# Designing a minibinder for a Chryseobacterium DUF6876 protein

How can one small protein complement acidic, basic and hydrophobic surfaces at once? This site on the DUF6876 domain-containing protein from Chryseobacterium has all three: carboxylates on helices, arginines and a lysine near the N-terminus, and a patch of leucine and aromatic rings. All structures and binding outcomes described here are computed, and none has been measured.

Target sequence: MTKRIKRRNSANELYDNYTFPQKLIQYRNGIHITEGIYDIVHNENFSQIIDIICRHKKNFEVEIWKFSRQHENRFTLMASNTLNIPFLKLENIEADFYFDDLILIKKNRLICLPIEENLY

Starting binder, 94 residues: YERRRRRRRRRRFLRRLERYARRLERALEDDDDDDDDVEDALELLFHYLRRFANDPDADPAALLAVARRILRLARRNPRAQAFLREFIAEVERQ

Computed backbone of the complex, before any changes:
Amino acid sequence: MTKRIKRRNSANELYDNYTFPQKLIQYRNGIHITEGIYDIVHNENFSQIIDIICRHKKNFEVEIWKFSRQHENRFTLMASNTLNIPFLKLENIEADFYFDDLILIKKNRLICLPIEENLY
Amino acid sequence: YERRRRRRRRRRFLRRLERYARRLERALEDDDDDDDDVEDALELLFHYLRRFANDPDADPAALLAVARRILRLARRNPRAQAFLREFIAEVERQ
């Protein structure tokens, strides 16, 4: 086995120790965030992206938000329902983000990591 | 309230750093000549050390403890040693 793995894996793989419910954190626009999202905002300077998600109008009861690297420091933010029907795609977002991607879930006025979805 | 939340985030972050240091330790114990796992673990640790050092709420003593542990583990990696010695010196000057 000689495949070289770059540090640019999914952030979901490394933000994986959120297995117990915690007090939710009020963020903005009536939206709450989990401890996992709070950590990502502060550890990875991710508030720009969370702010976009918070300001966007609700399109579905459960929304899948995917932040993915296009190249270098440019990213795509894509949002869909649980059947992968897209309702938003923003390209060429400049961000200082180490990982190649991050998937977030928005439902019930909460933004959380996929691993946190069934805790709340 | 806010102070408690910041302390919890710092504790989770330190536990994450220690978990990654253990991952590095396991990669170094592997007798495989492929160094990709060691390099990946070191790059991940350096990413978080830099982020934590720039956090105004960071605990310098905790950072130094983790950095010194990684320095011992990386005793055969001159690039890692150079980075960690400079990192430790910088944190100590603050």

The binder meets the site with two helices. Each trial makes a pair of changes to the parent, the best design so far, so an outcome belongs to the pair and any explanation is an inference.

## The hydrophobic patch and its rim

Trial 1, R15N/L44V, gives a poorer predicted binder. In the parent, R15 on helix 1 only grazes target N17, while L44 on helix 2 rests against target L14. The model cannot place the variant reliably, so its contacts are unknown. Valine is shorter than leucine and less suited to a helix, and either property could matter.

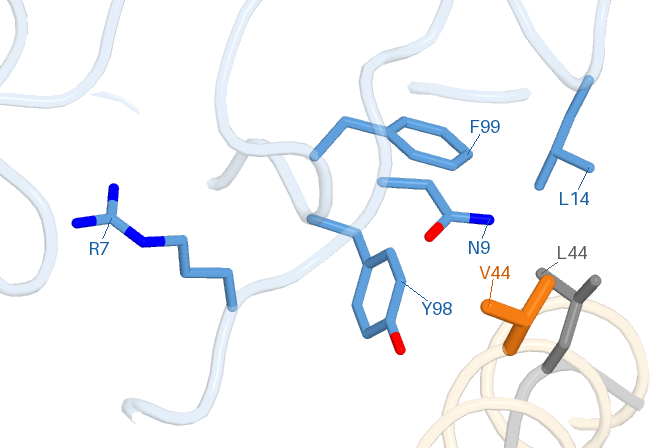
L44V near target L14, Y98 and F99, with the old side chain in gray, the new one in orange and target residues in blue. These views use one predicted model apiece and draw its polar contacts as dashes; the text follows the consensus of the predictions, so the two can differ.

Trial 2, R16F/Y48H, comes out far ahead in the prediction and becomes the parent. On helix 1, F16 gives up arginine's hydrogen bond to target Y18 but still lies against target Y15. On helix 2, H48 keeps tyrosine's hydrogen bond to target E44 and its contact with target F99, and adds target Y98. Binder L44 also gains contact with target F99 and a backbone hydrogen bond to target Y98. An uncharged ring at 16 and a smaller polar ring at 48 may let the helices settle onto the patch.

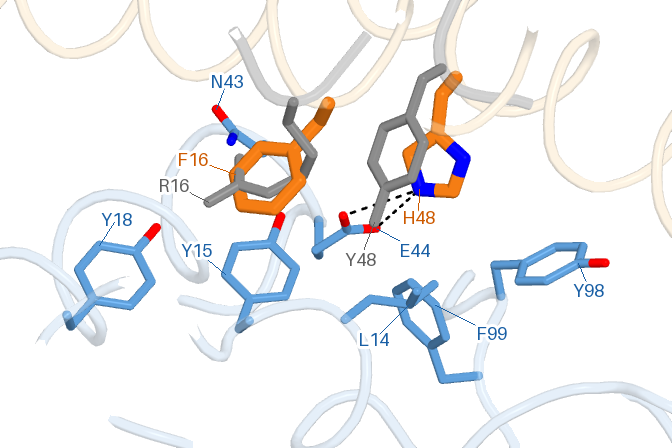
R16F and Y48H among target Y15, Y18, E44, Y98 and F99.

With H48W/R51W, trial 3 is far less likely to bind, by the model. Besides altering H48, it removes an arginine that pairs with target D96 and hydrogen-bonds to the backbone of target N43 and D96. No dependable complex emerges. Two tryptophans may be too bulky here, and neither replaces the charge.

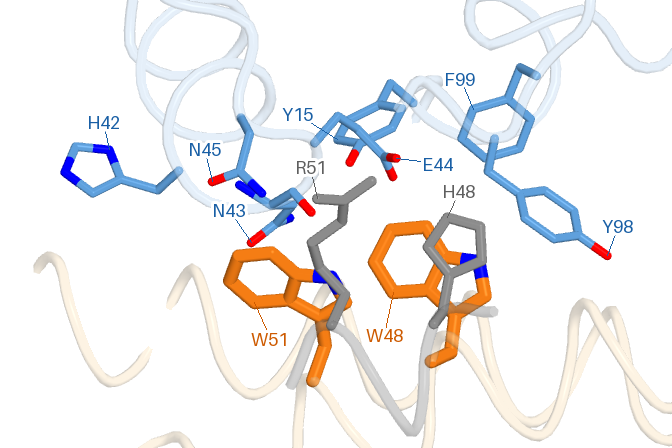
H48W and R51W beside target N43, E44, Y98 and F99.

Trial 4 makes R23Q/H48R and is expected to reduce affinity sharply. Binder R23 only brushes target N9 and L14 in the parent, so suspicion falls on position 48, where a long, charged chain replaces a compact ring. The variant's placement is too uncertain to check this.

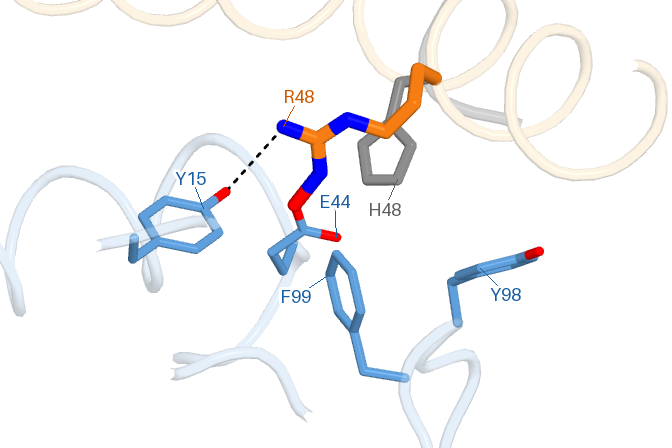
H48R with target Y15, E44, Y98 and F99.

In trial 5, E43D/H48F comes out behind in the prediction. Binder position 43 trades a salt bridge with target R8 for one with target K6, and hydrogen-bonds to target Y98. F48 cannot hydrogen-bond to target E44 and hardly reaches target F99, suggesting that a ring alone is not enough at 48.

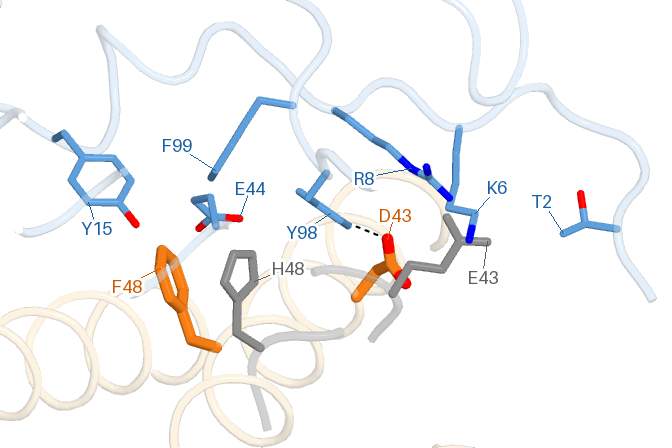
E43D and H48F near target K6, R8, E44, Y98 and F99.

## Around target Y38 and Y98

Trial 6, E2L/R5K, yields a much poorer predicted binder. At the start of the parent's helix 1, E2 skims target Y38 and R5 lies across target I25 and Y38. Lysine keeps the charge but lacks arginine's flat guanidinium group, which may suit that ring. The model finds no clear binding arrangement for the variant.

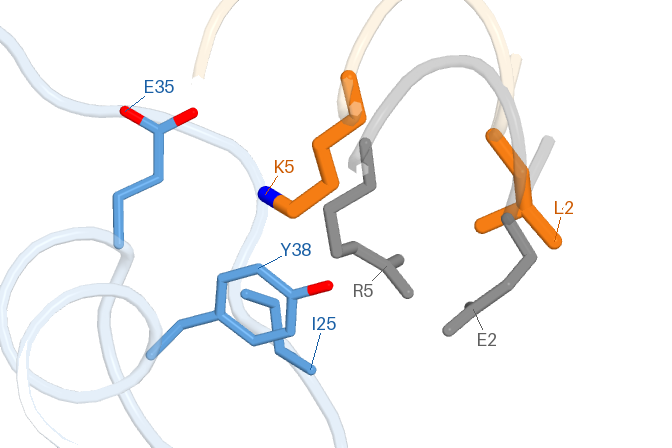
R5K and E2L, laid onto the parent's pose, near target I25, E35 and Y38.

Trial 7, R6E/L44M, is expected to enhance affinity, and both changes carry forward. Binder E6 hydrogen-bonds to target Y38, which arginine scarcely reached. M44 retains leucine's contacts with target L14, Y98 and F99, including the backbone hydrogen bond. The new polar contact and methionine's flexibility may outweigh the loss of a salt bridge from binder R8 to target E35.

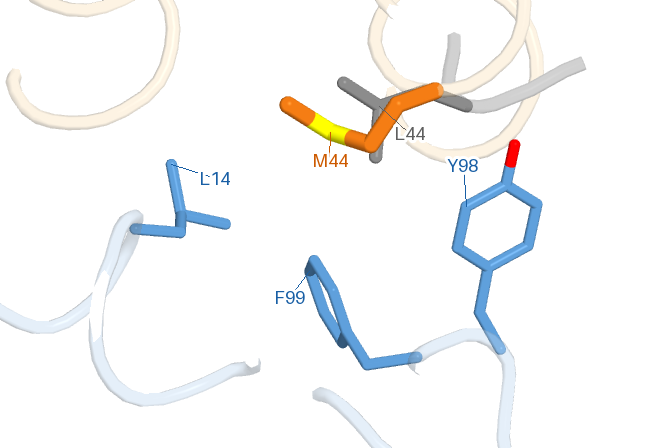
L44M against target L14, Y98 and F99.

Y20L/H47F, in trial 8, makes a better predicted binder and the next parent. Binder position 20 stays at the fringe of target L14. H47 touched target Y98, and F47 covers target D96 as well, plausibly because its larger, nonpolar face offers more packing surface. Binder R19 and R51 also gain hydrogen bonds to the backbone of target L14 and D96, respectively.

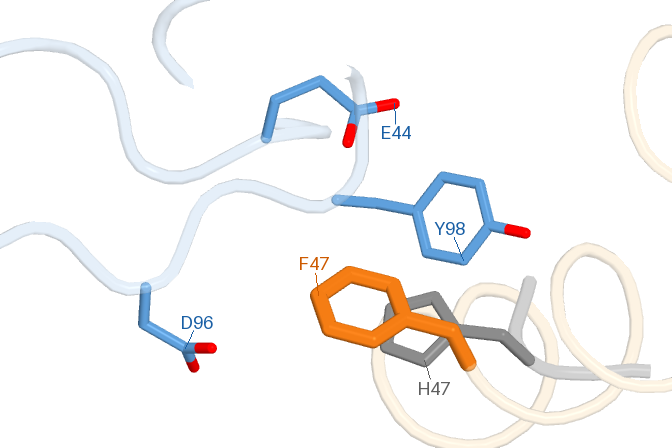
H47F beside target E44, D96 and Y98.

## Helix 1 across the target's acidic face

Trial 9, R19K/E25R, falls far behind in the prediction. The parent's R19 both pairs with target D16 and hydrogen-bonds to the backbone of target L14, while E25 has no lasting partner. Lysine may be unable to do both jobs. With no trustworthy structure for this complex, however, an effect of the charge reversal at 25 remains possible.

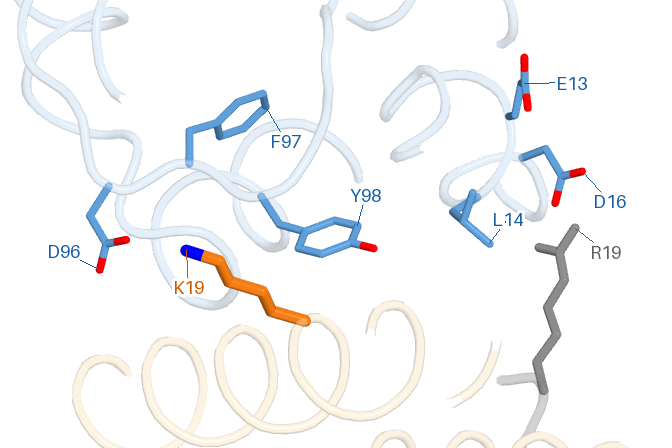
R19K, laid onto the parent's pose, near target E13, L14 and D16.

In trial 10, F13Y/R23S is expected to hurt badly. Binder Y13 sits against target N43 just as phenylalanine did, but S23 loses arginine's contact with target L14, and binder M44 slips off target L14 and F99. Looser hydrophobic packing is a plausible cause; the contacts show no direct penalty from the tyrosine hydroxyl.

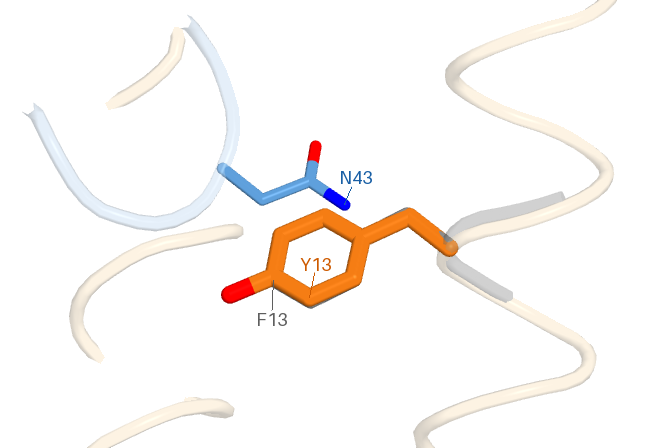
F13Y next to target N43.

Trial 11 introduces R9Q/R19G and is much less likely to bind, by the model. Binder R9 stretches over target Y38, D39 and H42 and hydrogen-bonds to target N43, whereas Q9 engages only target Y38. G19 loses both of arginine's partners, and binder R5 and E6 lose their contacts too. Helix 1 appears to be loosened at two separate points.

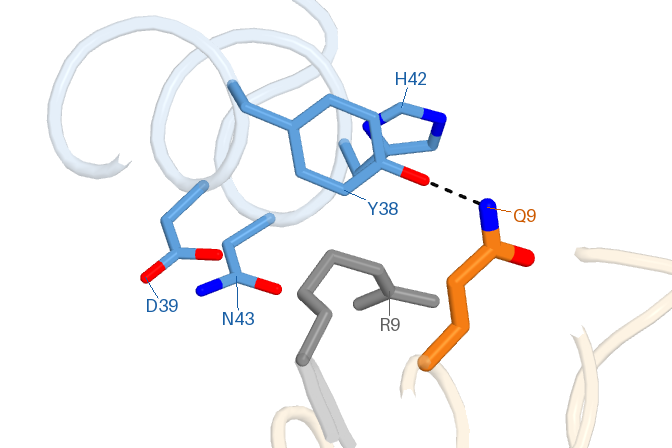
R9Q with target Y38, D39, H42 and N43.

E6R/F16M makes trial 12 a poorer predicted binder. Restoring binder R6 removes the hydrogen bond to target Y38. M16 still meets target L14 and Y15, but binder R23 and M44 lose target L14. The missing bond, the missing ring or both may be responsible.

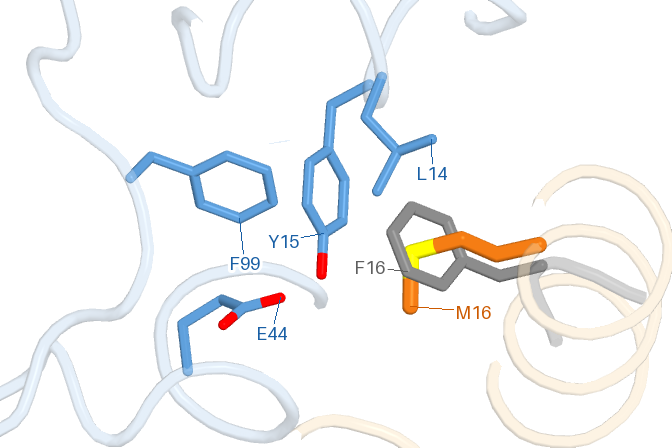
F16M near target L14, Y15, E44 and F99.

Trial 13, F13Y/F16I, is expected to reduce affinity greatly. Both positions keep their partners, so their own contacts do not explain the result. Elsewhere, binder R23 and M44 again leave target L14, and binder H48 loses its hydrogen bond to target E44. Side-chain shape on helix 1 may therefore influence how helix 2 sits.

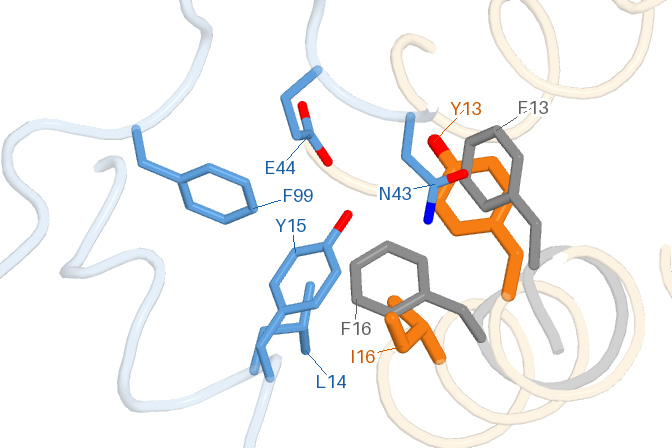
F16I and F13Y among target L14, Y15, N43 and E44.

With F13Q/M44Q, trial 14 comes out far behind in the prediction. Binder Q13 replaces packing against target N43 with a hydrogen bond. M44 spans target N9, L14, Y98 and F99, but Q44 keeps only Y98 and loses the backbone hydrogen bond. Glutamine is about as long as methionine, yet its amide is costly to bury and probably suits this patch poorly.

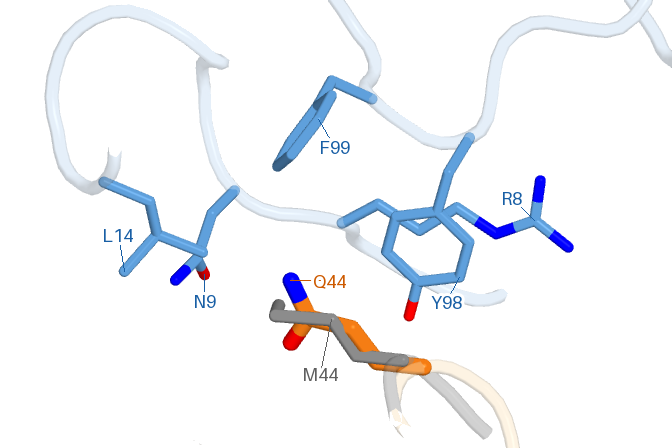
M44Q with target N9, L14, Y98 and F99.

Trial 15, R12K/R19D, produces a far poorer predicted binder. Binder K12 preserves the salt bridges to target E35 and D39, though not the packing against E35. D19 has no stable partner and would tend to repel target D16. Together with the lysine and glycine variants, this points to a need for arginine at 19.

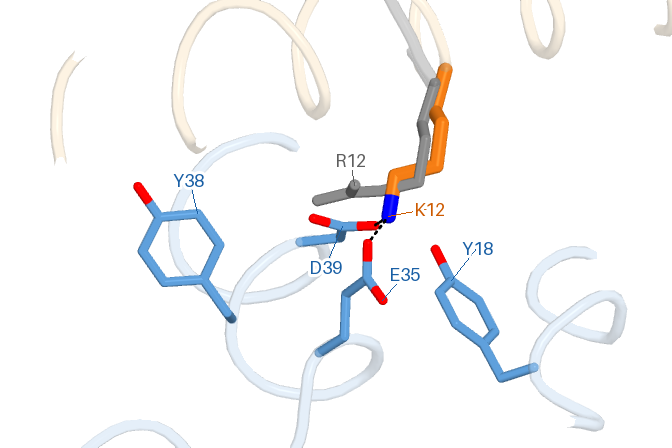
R12K near target Y18, E35, Y38 and D39.

## The target's basic N-terminus

In trial 16, D36Q/E43P is expected to hurt. Binder Q36 still touches target R4 but loses the salt bridge, and P43 gives up the one to target K6, merely grazing target Y98. Two acids are removed opposite a basic loop, and proline may also distort helix 2.

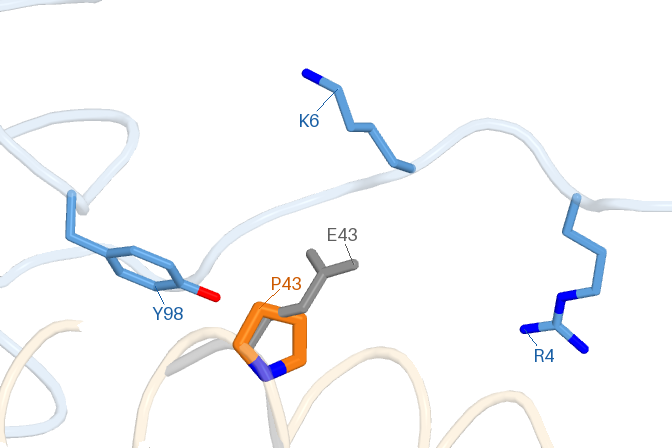
E43P beside target R4, K6 and Y98.

## The whole interface

The best design is the one from trial 8. It carries R6E/R16F/Y20L/L44M/H47F/Y48H and is a far better predicted binder than the start, with a confidently modelled interface.

Final sequence: YERRRERRRRRRFLRFLERLARRLERALEDDDDDDDDVEDALEMLFFHLRRFANDPDADPAALLAVARRILRLARRNPRAQAFLREFIAEVERQ

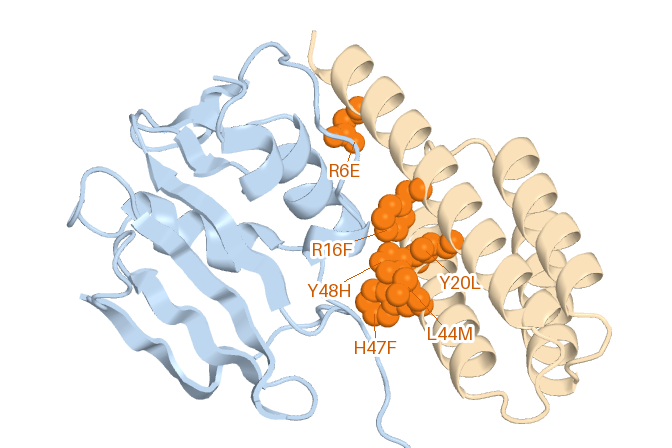
The final complex, with the target in pale blue, the binder in pale orange and side chains that differ from the start as orange spheres.

The predictions favor nonpolar binder side chains over target L14, Y15, Y98 and F99: phenylalanine at 16 and 47, and methionine at 44. Beside them, position 48 does best as histidine, a small ring able to hydrogen-bond to target E44, and position 13 as phenylalanine against target N43.

Around this core, they favor binder arginines at 5 and 9 over target Y38, at 19 for target D16, at 23 against target L14 and at 51 for target D96. Position 12 supplies a positive charge for target E35 and D39. Binder E6 supplies a hydrogen bond to target Y38, and acids at 36, 37, 40 and 43 complement target R4, K6 and R7.

Bearing in mind that every change had a companion, the predictions argue against tryptophan, arginine or phenylalanine at 48, valine or glutamine at 44, replacing the phenylalanines at 13 and 16, and removing acids that face the basic loop. They also discourage replacing the interface arginines, even with lysine.